# Shaping an antibody interface on a DUF982 protein

A methionine on a helix, with hydrophobic neighbours and acidic residues nearby, marks the binding site on this target, a DUF982 domain-containing protein from the Rhizobium/Agrobacterium group. The binder is an antibody Fv, numbered sequentially along each chain. All structures and binding effects described here are computed, not measured.

Target sequence: MIIVLMIAEANHAIAPLKIEWGSFETLSTVEGLARCLIDQWPADCTTDAYVTALMVCAAVLTGGDEDTAEDARAAFVDAAHEVGLSVSPDDDFI

Starting antibody: VH: EVQLQQSGAELVRPGASVKLSCTASGFTITDNPMHWVKQRPEQGLEWIGRIIVVVDRTEYDPSFQGKATITADTSSNTAYLELSSLTSEDTAVYYCTRANYRGRQPFDYWGQGTSVTVSS VL: DIQMTQSPASLSASVGETVTITCRASGNIRNYLAWYQQKQGKSPQLLVYNANNLADGVPSRFSGSGSGTQYSLKINSLQPEDFGSYYCQHSYSGRSLTFGGGTKLEVK

At the outset, heavy-chain Pro33, Val54 and Tyr101 surround target Met55, while heavy-chain Arg102 forms salt bridges with target Glu66 and Asp67. Each candidate is built on, and compared with, the best design so far, called the current lead.

## Candidate 1

Heavy-chain Asp31→Tyr + light-chain Tyr32→His + light-chain Ser91→Asp is predicted to weaken binding. The original residues only graze target Met55, Glu82 and Asp48, respectively. No reliable pose emerges, though repulsion between the new aspartate and Asp48 is plausible.

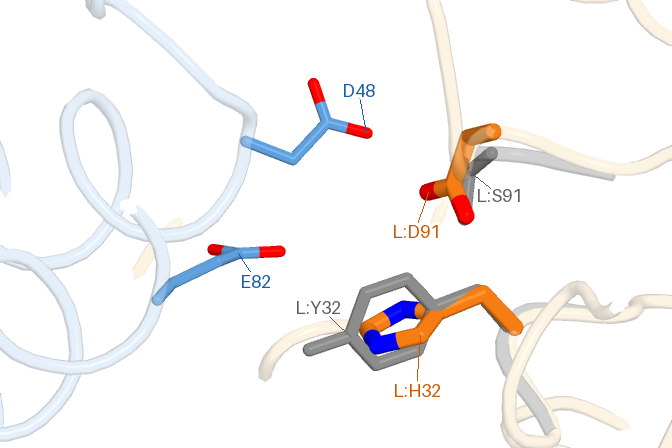
Light-chain Tyr32→His + Ser91→Asp near target Asp48 and Glu82, with old side chains gray, new ones orange and target residues blue. The close-ups each come from a single predicted structure, whose polar contacts are dashed; the text follows the consensus of the predictions, so the two can differ.

## Candidate 2

With heavy-chain Pro33→Tyr + Tyr101→Leu, predicted affinity decreases. Both original residues lie against target Met55, and Tyr101 also touches Thr52 and Val56 and hydrogen-bonds to Asp67. The new arrangement is uncertain, but leucine cannot supply that side-chain bond, and tyrosine may crowd proline's space.

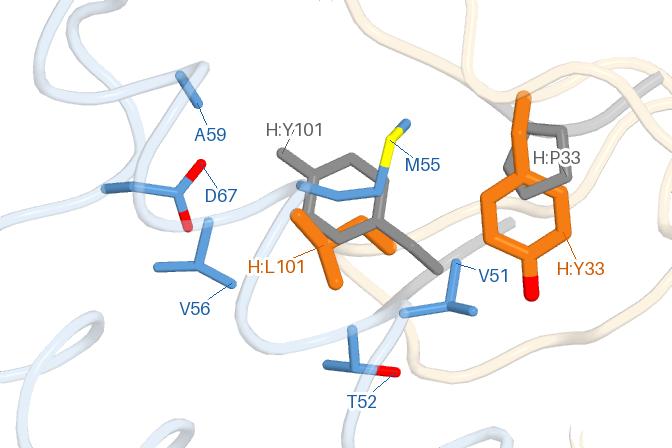
Heavy-chain Pro33→Tyr + Tyr101→Leu beside target Thr52, Met55 and Asp67.

## Candidate 3

Heavy-chain Ile52→Ala + Arg104→Thr is predicted to impair binding. Ile52 rests on target Val51, whereas Arg104 skims Ala49, Asp78 and Glu82. Lost hydrophobic contact or lost positive charge could be responsible, and no dependable structure distinguishes them.

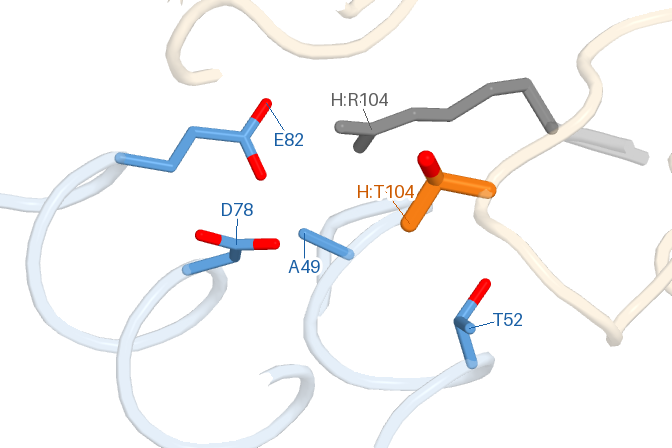
Heavy-chain Arg104→Thr near target Ala49, Asp78 and Glu82.

## Candidate 4

Heavy-chain Arg102→Asn lowers predicted affinity. Short, neutral asparagine cannot reproduce arginine's salt bridges to target Glu66 and Asp67. Although the candidate cannot be placed confidently, this single change suggests that the acidic loop favors a long, positive partner.

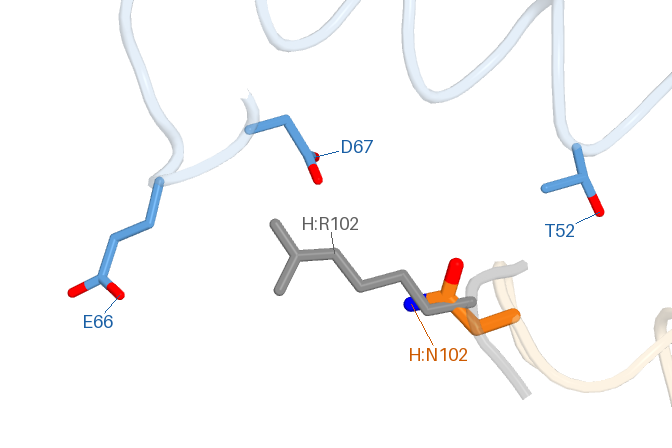
Heavy-chain Arg102→Asn beside target Glu66 and Asp67.

## Candidate 5

For heavy-chain Asp31→Trp + Arg104→Gln, binding is predicted to weaken. Both sites are peripheral, near target Met55 and the Asp78/Glu82 region, respectively. An aromatic at 31 and a neutral residue at 104 each again accompany a setback, but the pose is unresolved and neither is tested alone.

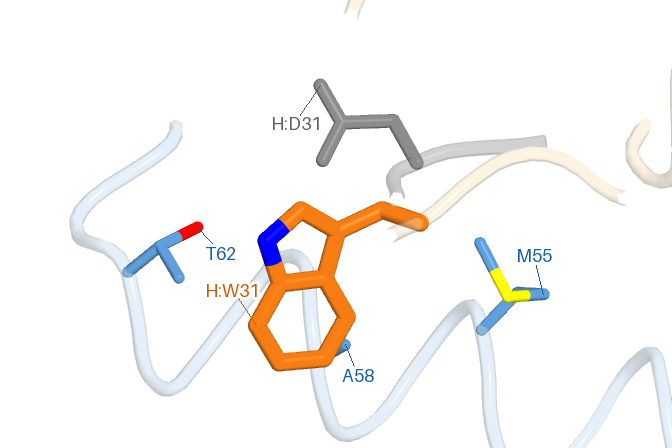
Heavy-chain Asp31→Trp near target Met55, Ala58 and Thr62.

## Candidate 6

Heavy-chain Arg102→Asn + light-chain Arg30→Lys + light-chain Tyr32→Trp is predicted to impair binding, with no trustworthy pose. Losing the Arg102 salt bridges may suffice, as candidate 4 suggests. Little can be learned about the light-chain positions, which only brush target Glu82.

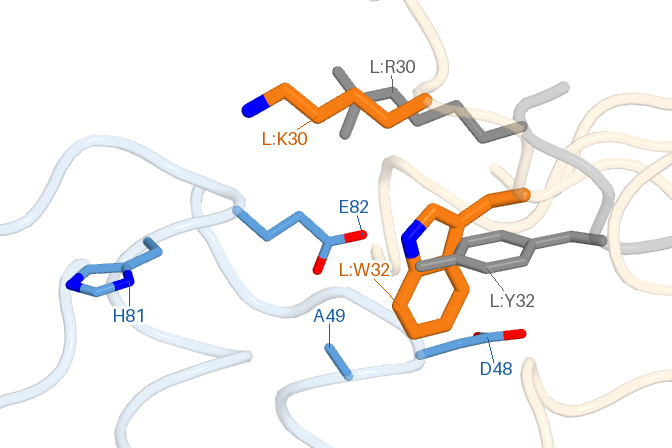
Light-chain Arg30→Lys + Tyr32→Trp near target Asp48 and Glu82.

## Candidate 7

Light-chain Leu97→Asn leaves predicted affinity essentially unchanged. Neither side chain makes lasting contact with the target, which probably explains the tolerance at this CDR-L3 position. The change is not retained.

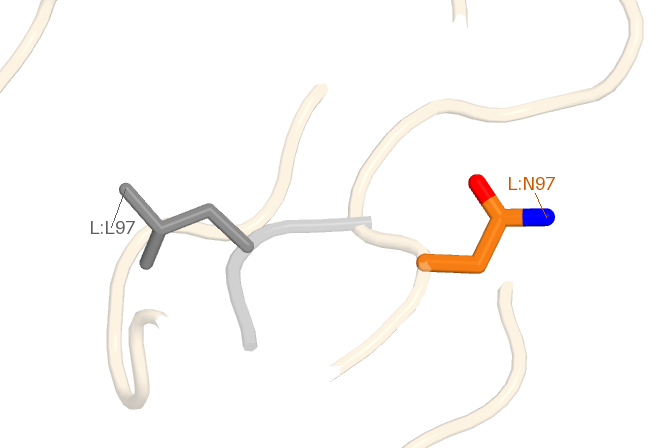
Light-chain Leu97→Asn, with no target residue close enough to draw.

## Candidate 8

Predicted affinity decreases with heavy-chain Asn32→Leu + Tyr101→Gln + Gln105→Ser. Asn32 only grazes target Met55 and Gln105 has no stable contact, so suspicion falls on losing the ring that covers target Thr52, Met55 and Val56. No reliable structure confirms this.

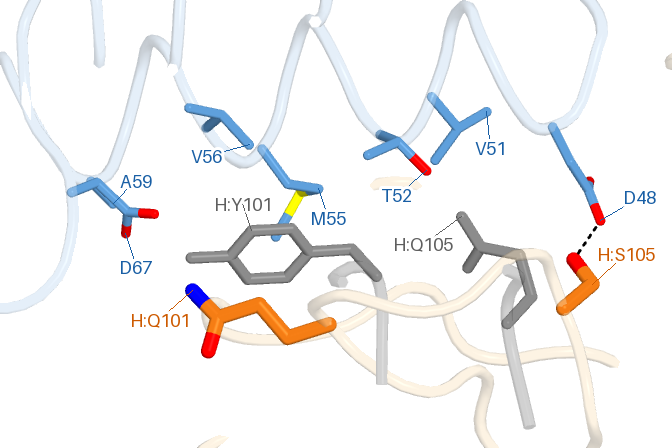
Heavy-chain Tyr101→Gln + Gln105→Ser near target Asp48, Thr52 and Met55.

## Candidate 9

Heavy-chain Thr30→Ile + light-chain Ser91→Asp is predicted to weaken binding. The original residues lightly touch target Met55 and Asp48, respectively. As in candidate 1, the pose is uncertain and two aspartates may repel each other.

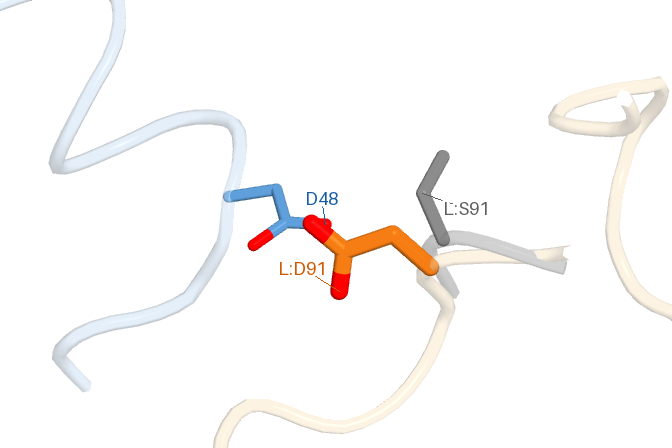
Light-chain Ser91→Asp beside target Asp48.

## Candidate 10

Heavy-chain Met34→Ile + light-chain Ser91→Thr + light-chain Gly94→Ala reduces predicted affinity and yields no convincing pose. Only Ser91 touches the target beforehand, and faintly, at Asp48. The contacts do not explain this result.

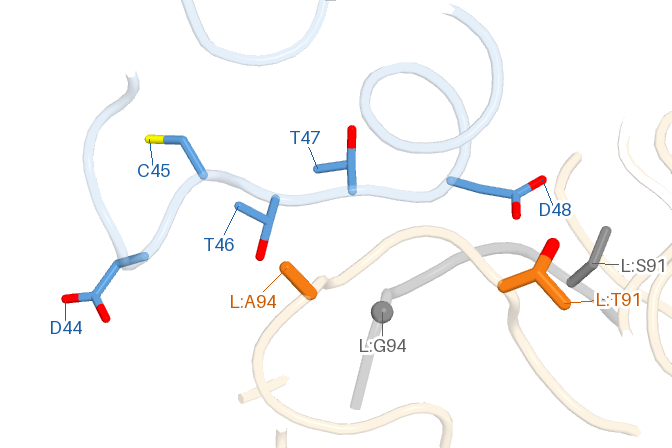
Light-chain Ser91→Thr + Gly94→Ala near target Thr46, Thr47 and Asp48.

## Candidate 11

Heavy-chain Val55→Trp + light-chain Ser91→Thr is predicted to strengthen binding greatly. In CDR-H2, valine contacts only target Leu54. Tryptophan reaches Ile3, Leu5, Ala34, Ile38, Leu54, Cys57, Ala58 and Leu61, and hydrogen-bonds to the Leu54 backbone.

The indole appears well suited to this hydrophobic pocket, offering a broad nonpolar surface and a hydrogen-bond donor. Thr91, like serine, merely brushes target Asp48. The contacts therefore point toward tryptophan, although neither change is isolated. Both enter the current lead.

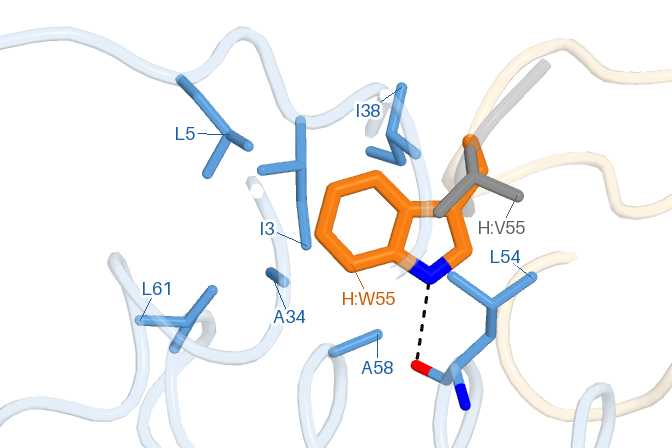
Heavy-chain Val55→Trp among target Ile3, Leu5, Ile38, Leu54 and Leu61.

## Candidate 12

With heavy-chain Asp31→Tyr + heavy-chain Arg50→Trp + light-chain Tyr92→Thr, predicted affinity decreases sharply. Tyr92 lies against target Glu82, while Asp31 and Arg50 skim Met55 and Val51. Shrinking one contact while enlarging two marginal residues may spoil the fit, but the resulting geometry is unknown.

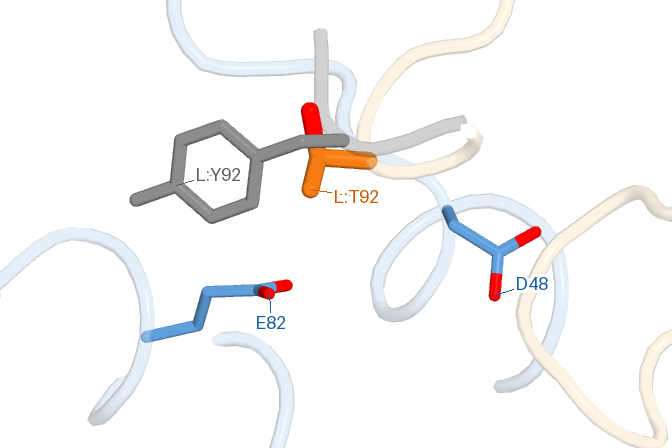
Light-chain Tyr92→Thr near target Asp48 and Glu82.

## Candidate 13

Heavy-chain Tyr101→Leu + light-chain Gly94→Ala is predicted to impair binding. Leucine keeps target Thr52 and Met55 but trades Val56 for Val51. Alanine preserves glycine's backbone hydrogen bond to target Thr46 and adds packing against Thr46 and Thr47. Leucine may cover the helix less well than a ring, although alanine could also strain its loop.

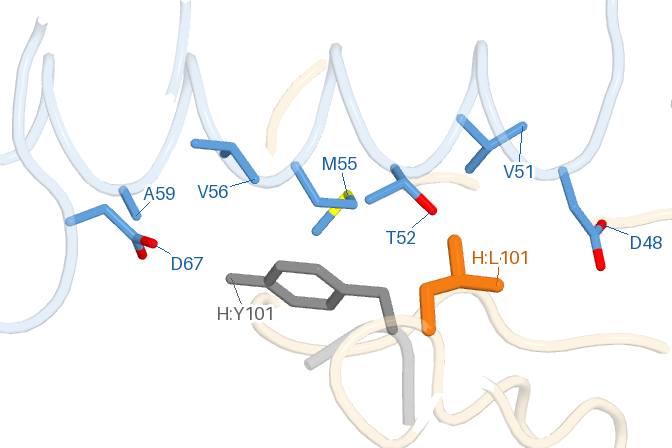
Heavy-chain Tyr101→Leu beside target Val51, Thr52, Met55 and Val56.

## Candidate 14

Heavy-chain Arg57→Leu is predicted to improve binding. Arginine's hydrogen bond to target Tyr50 gives way to light contact with Ile38 and Leu54. Both border the pocket holding heavy-chain Trp55, so a nonpolar neighbour may suit this rim better than a flexible, charged one. Leu57 joins the current lead.

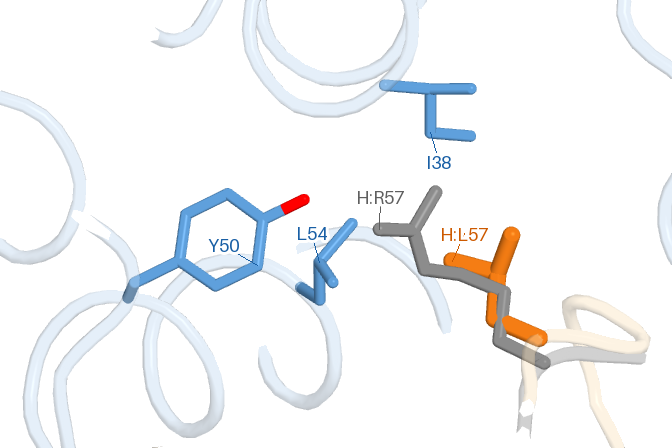
Heavy-chain Arg57→Leu near target Ile38, Tyr50 and Leu54.

## Candidate 15

Heavy-chain Ile52→Asn + light-chain Tyr32→His + light-chain Ser93→Arg is predicted to weaken binding substantially. In the current lead, Ile52 meets target Val51, Tyr32 contacts Asp48 and hydrogen-bonds to Glu82, and Ser93 grazes Thr46 and Thr47. Polar asparagine is a poor match for valine, but with no credible pose the cause remains open.

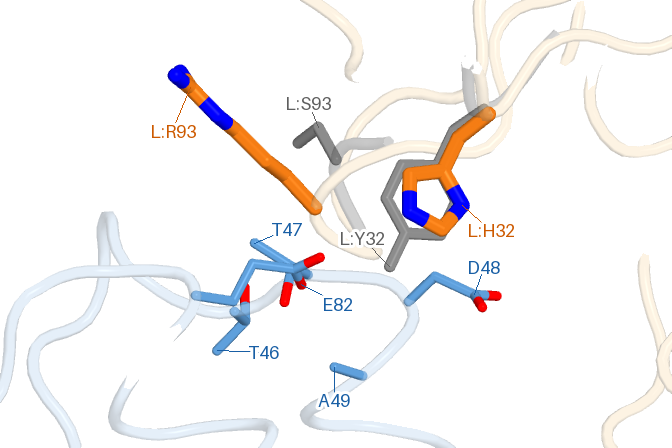
Light-chain Tyr32→His + Ser93→Arg near target Thr46, Asp48 and Glu82.

## Candidate 16

Predicted affinity increases with heavy-chain Gly103→Lys + heavy-chain Gln105→Asn + light-chain Tyr32→Val. Asn105 hydrogen-bonds to the target Asp48 backbone, where glutamine had no lasting contact. Val32 keeps Asp48 but gives up Glu82. Lys103, like glycine, makes no persistent contact, though its charge may complement the acidic target.

Elsewhere, heavy-chain Leu57 settles against target Leu54, heavy-chain Val54 leaves Met55, and light-chain Arg30 loses its hydrogen bond to the Glu82 backbone. No single change can be credited, and all three pass into the current lead.

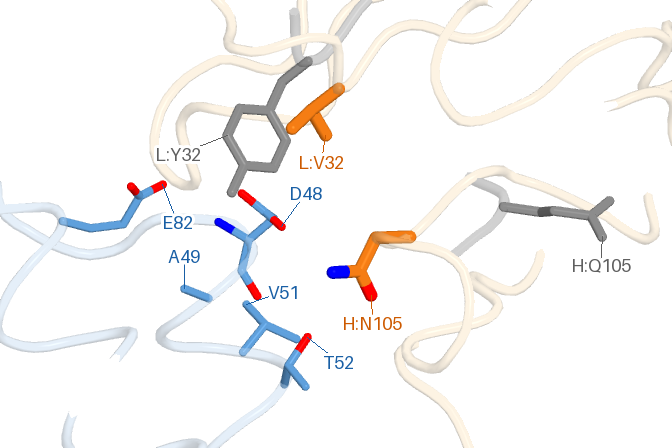
Heavy-chain Gln105→Asn + light-chain Tyr32→Val near target Asp48 and Glu82.

## Candidate 17

Heavy-chain Ile52→Trp + Asn105→Ile is predicted to impair binding severely. Tryptophan may be too bulky where isoleucine meets target Val51, and isoleucine at 105 has no side-chain donor for the Asp48 backbone. Both explanations are tentative, since no pose is well supported.

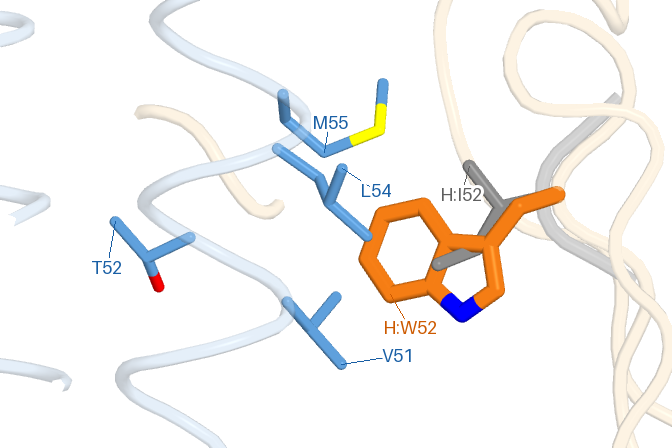
Heavy-chain Ile52→Trp beside target Val51, Leu54 and Met55.

## The resulting design

Candidate 16 is the best design overall, with a confidently modelled interface and much higher predicted affinity than the start. It carries heavy-chain Val55→Trp + Arg57→Leu + Gly103→Lys + Gln105→Asn and light-chain Tyr32→Val + Ser91→Thr.

Final antibody: VH: EVQLQQSGAELVRPGASVKLSCTASGFTITDNPMHWVKQRPEQGLEWIGRIIVVWDLTEYDPSFQGKATITADTSSNTAYLELSSLTSEDTAVYYCTRANYRKRNPFDYWGQGTSVTVSS VL: DIQMTQSPASLSASVGETVTITCRASGNIRNVLAWYQQKQGKSPQLLVYNANNLADGVPSRFSGSGSGTQYSLKINSLQPEDFGSYYCQHTYSGRSLTFGGGTKLEVK

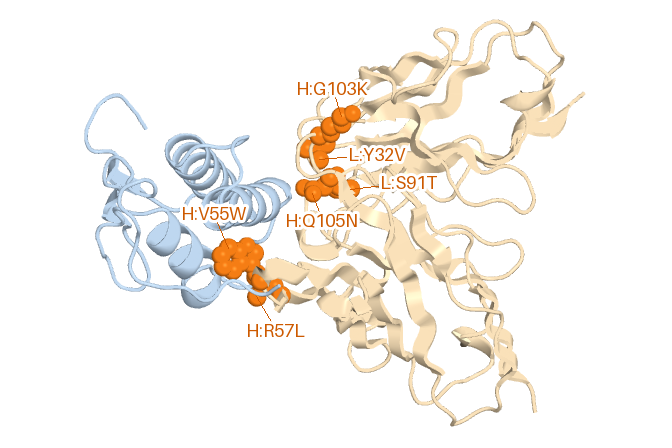
The final complex, with the target pale blue, the antibody pale orange and side chains differing from the start as orange spheres.

## What the target wants from a binder

The predictions favor a large aromatic at heavy-chain 55, filling the target pocket around Ile3, Leu5, Ile38 and Leu54, with a nonpolar residue at heavy-chain 57 on its rim. Along the target helix, they favor keeping heavy-chain Ile52 against Val51, and heavy-chain Pro33 and Tyr101 against Met55.

Polar contacts complete the modelled interface. Heavy-chain 102 calls for a long, positive side chain facing target Asp67, and a short amide at heavy-chain 105 reaches the Asp48 backbone. Light-chain Tyr92 and Gly94 make backbone hydrogen bonds with target Asp48 and Thr46.

The clearest change to avoid is replacing heavy-chain Arg102 with a short, neutral residue. On the weaker evidence of combined changes, the predictions also disfavor removing the ring at heavy-chain 101, making heavy-chain 52 smaller, polar or bulkier, placing aromatics at heavy-chain 31, neutralizing heavy-chain 104, and putting an acid at light-chain 91 beside target Asp48.